The site on the RteC protein from Sphingobacterium posed a problem of mixed chemistry. Its helices presented acidic side chains among aromatic and aliphatic ones, while an adjoining loop set leucines between basic residues. An antibody Fv therefore had to accommodate both charges and nonpolar surface within one footprint.

The target sequence was: MNGILALQLSFDLMIYDVHKVDYDPIKEIEAFWNHYVLDTISAHILQLLSTYLNGGLGENRLLKDEEMQEFATALYRVLIAYCIANHRNIDLRKMQLSAQAEERIGKELELSRKVAEFFGRLSK

The starting Fv was: VH: QVQLVQSGAEVKKPGASVKVSCKASGYDFDYHSLNWMRQAPGQGLEWMGWISPITLLPTYADKFQGRVTFTLDTSISTAYMELSRLRSDDTAVYYCARTRLIGPYYIIDYWGQGTLVTVSS VL: DVVMTQSPLSLPVTLGQPASISCRSSQSLVDVLGTSKLHWYLQKPGQSPQLLIYLASNRASGVPDRFSGSGSGTDFTLKISRVEAEDVGVYYCMQSLTNPDTFGQGTKLEIK

Folding the sequences together gives this model.
């Protein structure tokens, strides 16, 4: 119960961080992608949806509550950062991810391209 | 290089408080949660909880709820653990440890060097 | 709390011989993806713990291949195929499925 109220306050205050003099939406976006990869994100979103669809906590959870809270918070932070970057006309091509993050994203994009091509051949 | 450097040994009397610092370097402090563990002399390891730099919210093991406070100062990449109303059985080495994602899993990978806290009258 | 029980608690081993450490949990450590949230740490004399094995069977970076982990659910084993002098220390299993994270009692490996 107290953890939910603290999380609610944290979410309510997140948007106000954008007014800090050192707020940088590019750095927020970089930090997110340096930390999360697409297959991790899909698994975590699926757990959020499963919890909702089942009306509560399911058995054999993937993540503990605090880990899921961390992921949900990171999602909202990066959504705010994209919004602010767009509002301020910031060029996202200036974003510099870590070498590890760039490699992981590149592999996921190449795999998705091959999968899309495969299914395109099947439907012809 | 990932490093977690903790503050020095402390001697405290029963009823006092202690604050242990953990300064991180070699990684993005803002995206890796920190755990706190302790190890009483000649004993095993005990998890005390963790704090997220993303949520700024701590989670405490029930045993320590009400006596322990975790905080962060992200401007200097430093975490703090404060334990109050110290007892002699709080004598232990206290460790901070970093969490990283491997796939969808949170794994504790790097530990600080430890901080001996001795509680004696 | 999940109780983690290690055996043996003391393990004297001759150099070059194999060693095996057992860890049993009081409940299943399997998550929804079928992964056992069980990890192994080594604390060498005078040092802080270091990660050896994560998620039952995966070696951490820099860990020699003479270390292997196996098991699922409630019963887990750490094996060292040929013990070296640098392997001396206390081995801990740890579960991370539920709070609080809990450790086994430790197994002290010594060269006899």
């Amino acid at each position: 119960m107290n953890g939910i109220l603290a999380l609610q306050l944290s979410f309510d205050l997140m948007i106000y961080d954008v007014h800090k003099v050192d707020y940088d939406p590019i750095k927020e976006i970089e930090a997110f992608w340096n930390h999360y990869v697409l297959d991790t994100i899909s698994a975590h979103i699926l757990q959020l949806l499963s919890t909702y669809l089942n009306g509560g906590l399911g058995e054999n959870r993937l993540l503990k509550d605090e880990e899921m809270q961390e992921f949900a918070t990171a999602l909202y932070r990066v959504l705010i950062a994209y919004c602010i970057a767009n509002h301020r006309n910031i060029d996202l091509r200036k974003m510099q991810l870590s070498a590890q993050a760039e490699e992981r994203i590149g592999k996921e994009l190449e795999l998705s391209r091959k999968v899309a091509e495969f299914f395109g051949r099947l439907s012809k | 290089q990932v490093q977690l450097v903790q503050s020095g040994a402390e001697v405290k009397k029963p009823g006092a408080s202690v604050k242990v610092s953990c300064k991180a370097s070699g990684y993005d402090f803002d995206y890796h949660s920190l755990n706190w563990m302790r190890q009483a002399p000649g004993q095993g390891l005990e998890w005390m909880g963790w704090i997220s730099p993303i949520t700024l919210l701590p989670t405490y093991a029930d045993k320590f709820q009400g006596r322990v406070t975790f905080t962060l100062d992200t401007s200097i990449s430093t975490a703090y653990m404060e334990l109050s109303r110290l007892r002699s059985d709080d004598t232990a080495v206290y460790y901070c440890a970093r969490t990283r994602l491997i796939g969808p899993y949170y794994i504790i990978d790097y530990w600080g060097q430890g901080t001996l806290v001795t509680v004696s009258s | 709390d999940v109780v983690m029980t290690q055996s043996p608690l003391s393990l004297p081993v001759t150099l070059g011989q194999p060693a095996s450490i057992s860890c049993r949990s009081s409940q299943s450590l399997v998550d929804v993806l079928g992964t056992s949230k069980l990890h192994w740490y080594l604390q060498k004399p005078g040092q802080s713990p270091q990660l050896l094995i994560y998620l039952a069977s995966n070696r951490a970076s820099g860990v020699p291949d003479r270390f292997s982990g196996s098991g699922s659910g409630t019963d887990f084993t750490l094996k060292i195929s040929r013990v070296e002098a640098e392997d001396v220390g206390v081995y801990y299993c740890m579960q991370s499925l539920t709070n609080p994270d809990t450790f086994g009692q430790g197994t002290k490996l010594e060269i006899k």

Every structure and effect was computed rather than measured, the effects by comparing predicted interfaces. Binder residues are marked VH or VL and numbered sequentially along each chain; unmarked residues belong to the target. Each candidate was made from, and compared with, the best design so far, termed the template.

Predicted affinity for the VH Y106I candidate fell sharply. In the template, this CDR-H3 tyrosine lay against L63 and E67 and hydrogen-bonded to E70. The candidate could not be placed reliably, but isoleucine plausibly lacked the ring's reach and flat surface.

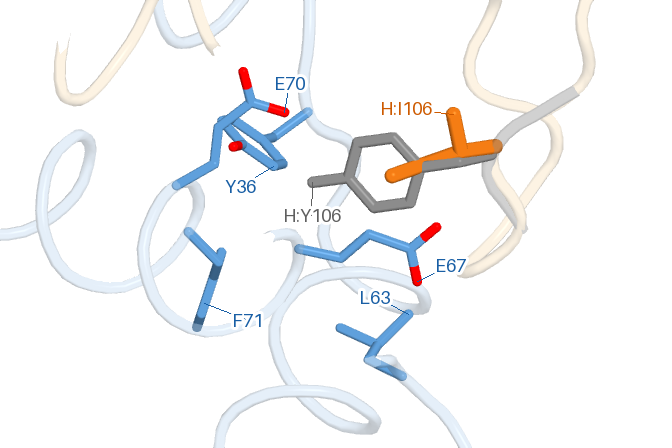
VH Y106I is overlaid on the template's pose, with the old side chain gray, the new one orange, and target residues including L63, E67 and E70 blue. These views use one predicted model apiece and draw its polar contacts as dashes; a bond that most other predictions lack is treated as absent in the text.

The sequence containing VH L101I + VL V30I was predicted to bind more loosely. VH L101 in CDR-H3 had rested on H35 and Y36, whereas VL V30 in CDR-L1 only grazed N60. No dependable pose emerged, and this comparison could not apportion the loss.

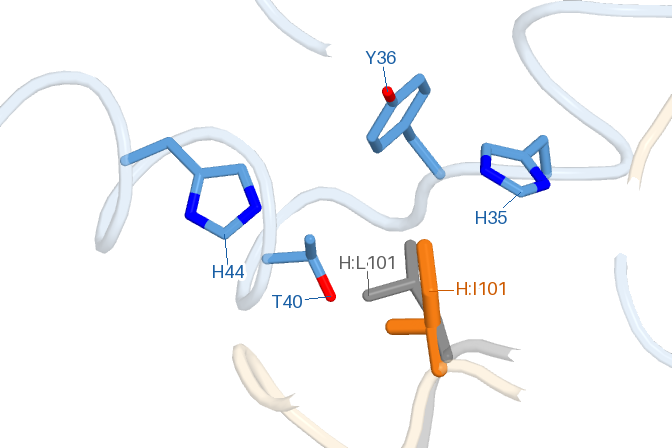
VH L101I is shown with H35, Y36, T40 and H44.

One would have expected VH I54P + VL S96G to bind far more weakly than the template. The CDR-H2 isoleucine had covered E70, T73 and A74, while the CDR-L3 serine scarcely reached K64. Proline restricts a backbone and glycine loosens it, so either might have disturbed its loop, although the resulting complex was too uncertain to tell.

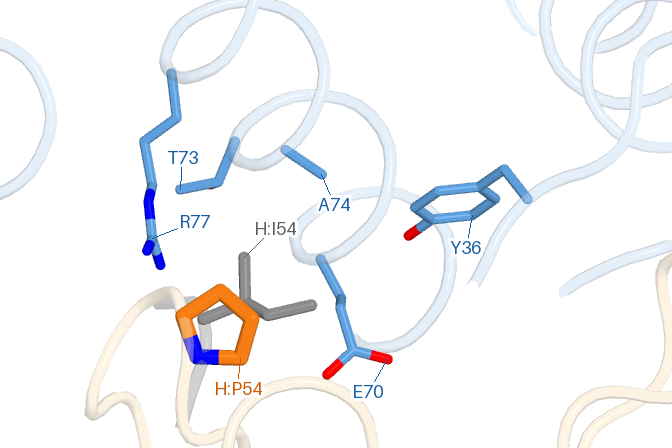
VH I54P is overlaid on the template's pose beside E70, T73 and A74.

The VL D31G candidate showed greatly reduced binding in the prediction. This CDR-L1 aspartate had leaned on L62. Glycine removed the side chain and perhaps made the loop more mobile, but there was no trustworthy pose to inspect.

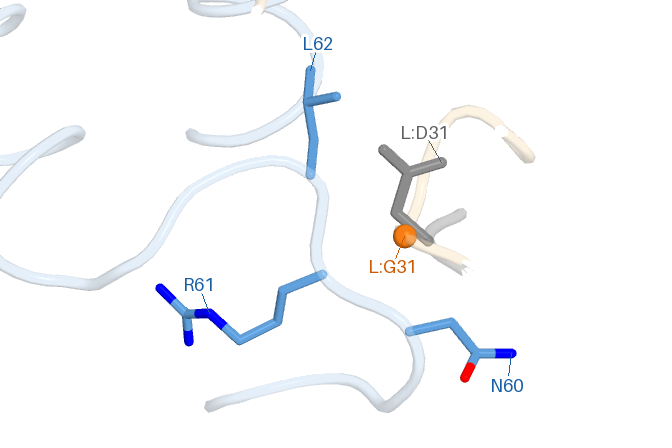
VL D31G is overlaid on the template's pose near N60, R61 and L62.

For VH G103P, the result was much poorer predicted binding. The backbone of this CDR-H3 glycine had hydrogen-bonded to T40. Proline lacks an amide hydrogen and cannot adopt many glycine conformations; either could explain why no convincing complex was obtained.

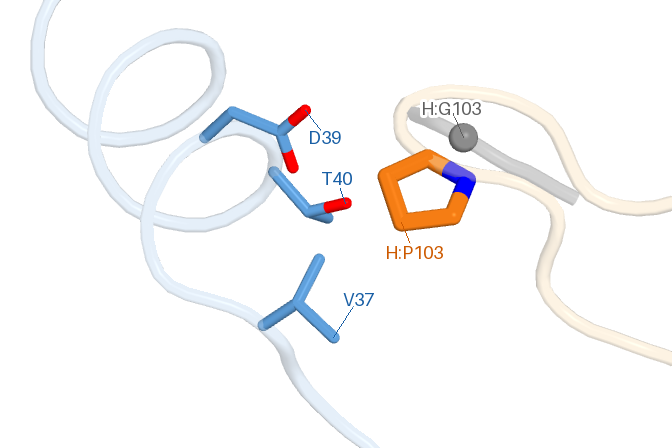
VH G103P is overlaid on the template's pose beside V37, D39 and T40.

Predicted affinity for VH Y106L dropped steeply. Like isoleucine, leucine left the placement of the Fv unresolved. The two aliphatic replacements together suggested that hydrophobicity alone could not substitute for tyrosine against L63, E67 and E70.

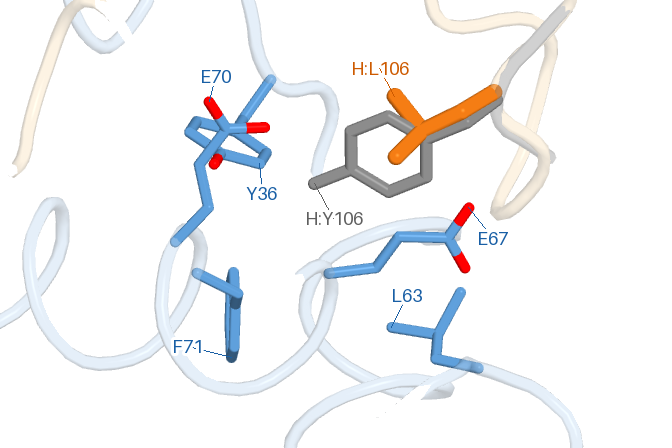
VH Y106L is overlaid on the template's pose among Y36, L63, E67, E70 and F71.

The sequence containing VH H32N + VL D101Q was modelled as binding far more loosely. VH H32 in CDR-H1 had only brushed H35, but VL D101 in CDR-L3 had formed a salt bridge with K64. Neutralizing that aspartate seemed the likelier cause, although the mutations were not separated and the new geometry was uncertain.

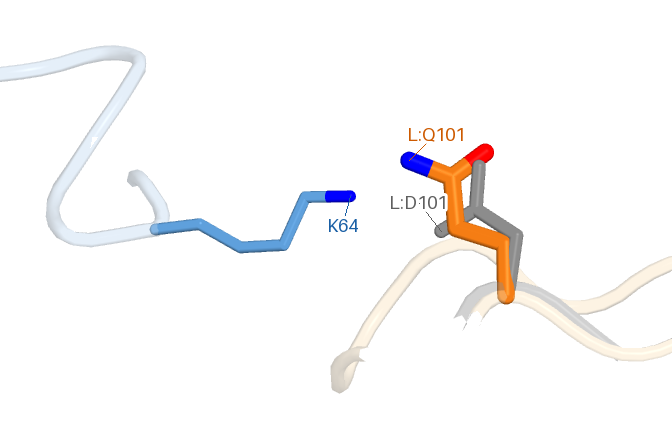
VL D101Q is overlaid on the template's pose next to K64.

One would have expected VH T55M to bind more weakly than the template. The CDR-H2 threonine had sat against E70 and T73. The longer methionine may have fitted this helical surface poorly, though its contacts could not be assigned.

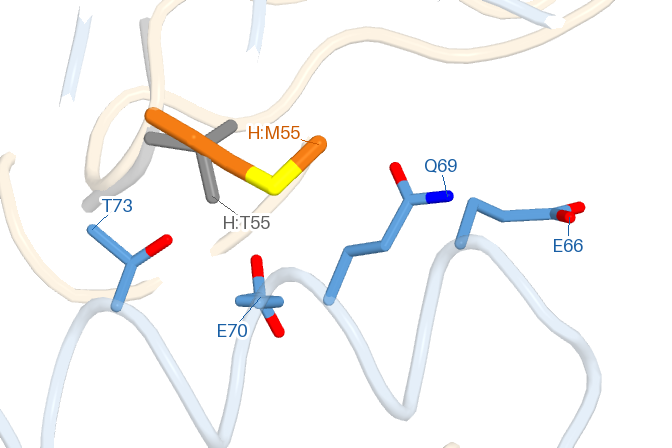
VH T55M is shown with E66, Q69, E70 and T73.

The VH W50K candidate showed improved predicted binding and became the template. Tryptophan at this CDR-H2 position had lain against E66 and E67 without offsetting their charge. Lysine formed salt bridges with both, apparently outweighing its proximity to the positive K64. Elsewhere, VH Y106 met H44, and the backbones of VL V30 and VL S96 gained hydrogen bonds to N60 and K64, respectively, while VL D31 eased away from L62.

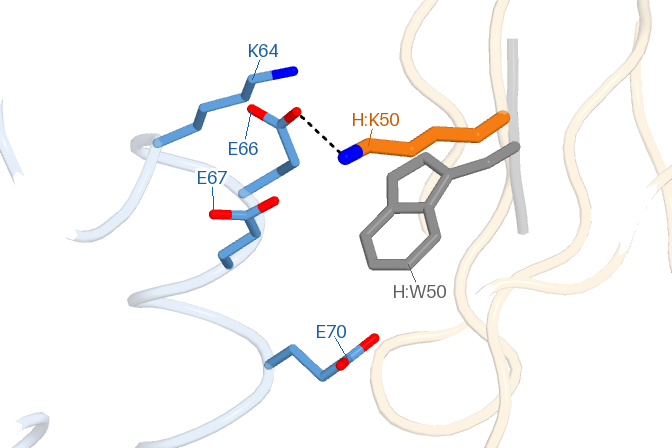
VH W50K is shown with K64, E66, E67 and E70.

For VH T59E, predicted binding was about the same, and the template was retained. Threonine, at the edge of CDR-H2, had hardly reached E66. Glutamate made fuller contact but brought two negative charges together, so packing and repulsion may have cancelled.

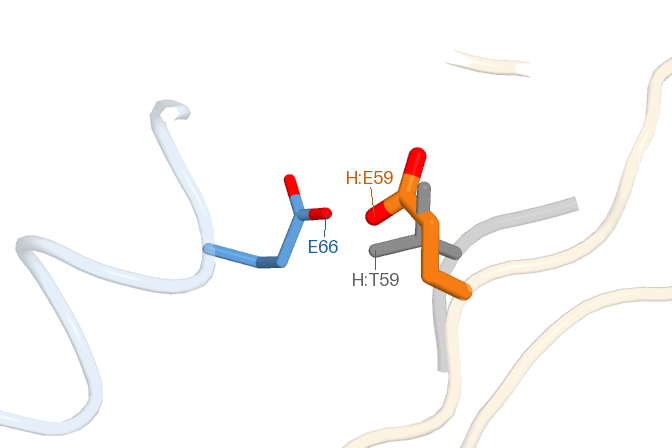
VH T59E is shown beside E66.

Predicted affinity for VL D31N went down. Aspartate and asparagine both skimmed N60, R61 and L62. However, N60 lost its hydrogen bond to the VL V30 backbone and its contact with VL L97, even as VH T59 settled against E66. The aspartate may thus have helped position CDR-L1, perhaps through attraction to R61.

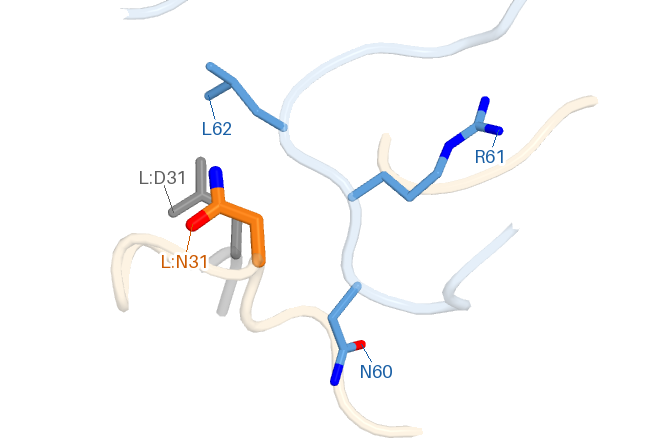
VL D31N is shown with N60, R61 and L62.

The sequence containing VL D31G, now on the VH W50K template, was predicted to bind more loosely. Glycine kept only a glancing contact with N60, and new packing between VL V32 and R61 did not compensate. The aspartate again appeared to matter more than its marginal contacts implied.

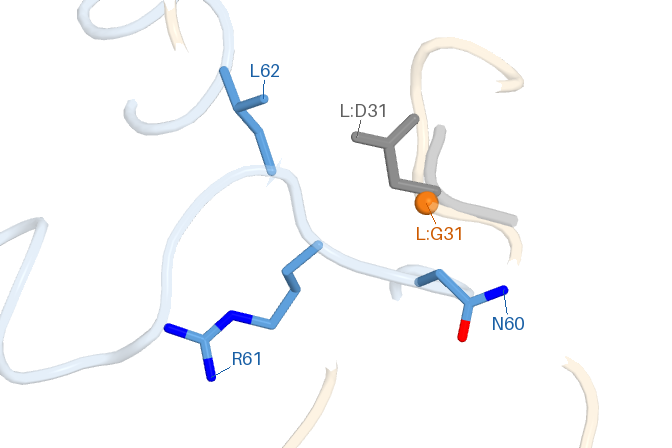
VL D31G is shown with N60, R61 and L62.

One would have expected VL V30T + VL L33Q to bind more tightly, and both CDR-L1 mutations were carried forward. Threonine preserved the backbone hydrogen bond to N60, glutamine still lay against L62, and VH L57 gained contact with A6. Polar side chains may have suited this partly charged target loop, but the contacts explained little, and neither mutation could be credited alone.

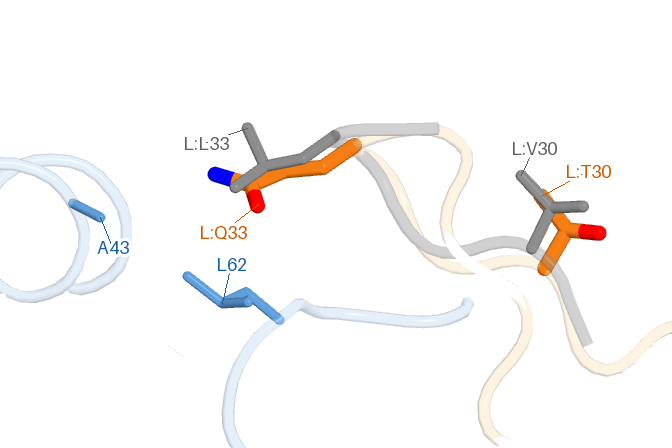
VL V30T + VL L33Q is shown with A43 and L62.

The VH L101I candidate showed greatly reduced predicted binding. Leucine had spanned H35, Y36 and T40, whereas isoleucine no longer reached T40. Further along CDR-H3, VH P104 lost its backbone hydrogen bond to H44, and VH Y106 lost both its contact with H44 and its hydrogen bond to E70. Branching nearer the backbone probably shifted the loop, consistent with the earlier paired candidate containing this mutation.

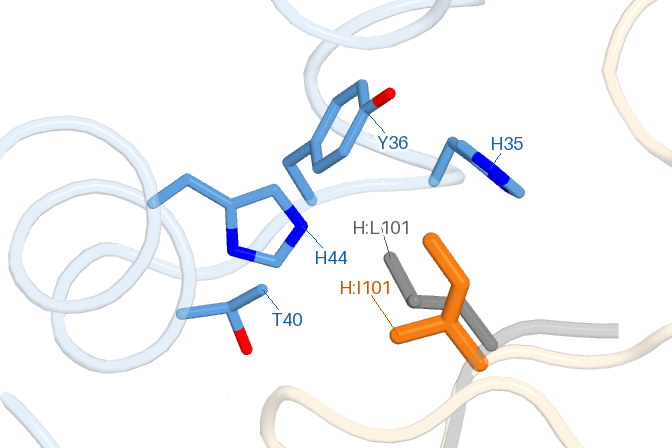
VH L101I is shown among H35, Y36, T40 and H44.

For VH D30I, the result was better predicted binding, and the mutation was kept. Both side chains at this CDR-H1 position merely grazed R77, so direct contact did not explain the gain. New packing appeared in CDR-H2, with VH S52 against E70, VH I54 against R77 and VH T55 against L7, while VH S52 and VH Y106 lost their hydrogen bonds to E70. A closer fit may have outweighed those losses.

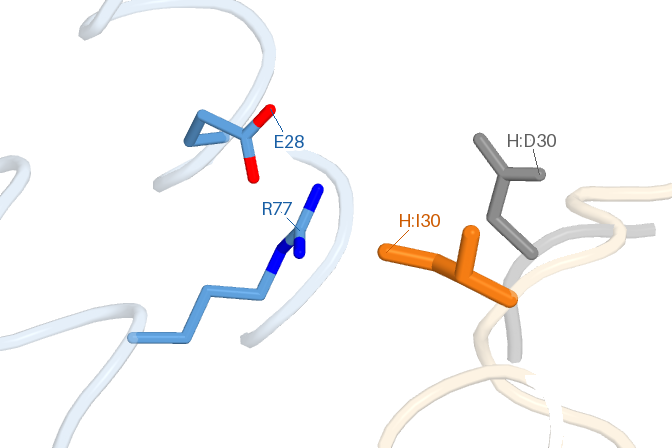
VH D30I is shown with E28 and R77.

The best design overall thus carried VH D30I + VH W50K + VL V30T + VL L33Q. It was predicted to bind far better than the starting Fv, although its interface was modelled with only moderate confidence.

Its sequence was: VH: QVQLVQSGAEVKKPGASVKVSCKASGYDFIYHSLNWMRQAPGQGLEWMGKISPITLLPTYADKFQGRVTFTLDTSISTAYMELSRLRSDDTAVYYCARTRLIGPYYIIDYWGQGTLVTVSS VL: DVVMTQSPLSLPVTLGQPASISCRSSQSLTDVQGTSKLHWYLQKPGQSPQLLIYLASNRASGVPDRFSGSGSGTDFTLKISRVEAEDVGVYYCMQSLTNPDTFGQGTKLEIK

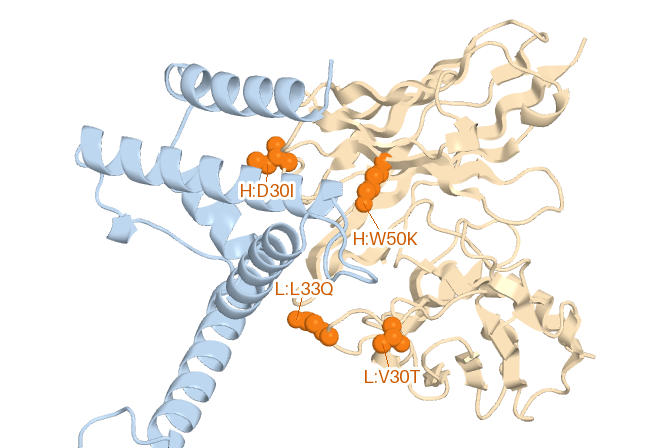
The final complex is shown with the target pale blue, the binder pale orange, and the side chains that differ from the start as orange spheres.

Taken together, the predictions favored complementary charges where the target's loop met its acidic helix: lysine at VH 50 for E66 and E67 and, on less direct evidence, aspartate at VL 101 for K64. In CDR-H3 they favored leucine at VH 101 against Y36, T40 and H44, glycine at VH 103 beside T40, and tyrosine at VH 106 against H44, L63 and E67. That tyrosine's ring may have mattered more than its hydrogen bond to E70, which the best design lacked. In CDR-H2, threonine at VH 55 and probably isoleucine at VH 54 suited the helical surface. At the margins, the predictions preferred aspartate at VL 31, isoleucine at VH 30, and threonine and glutamine as a pair at VL 30 and VL 33. They disfavored aliphatic replacements for VH Y106, isoleucine at VH 101, proline at VH 103, methionine at VH 55, and asparagine or glycine at VL 31.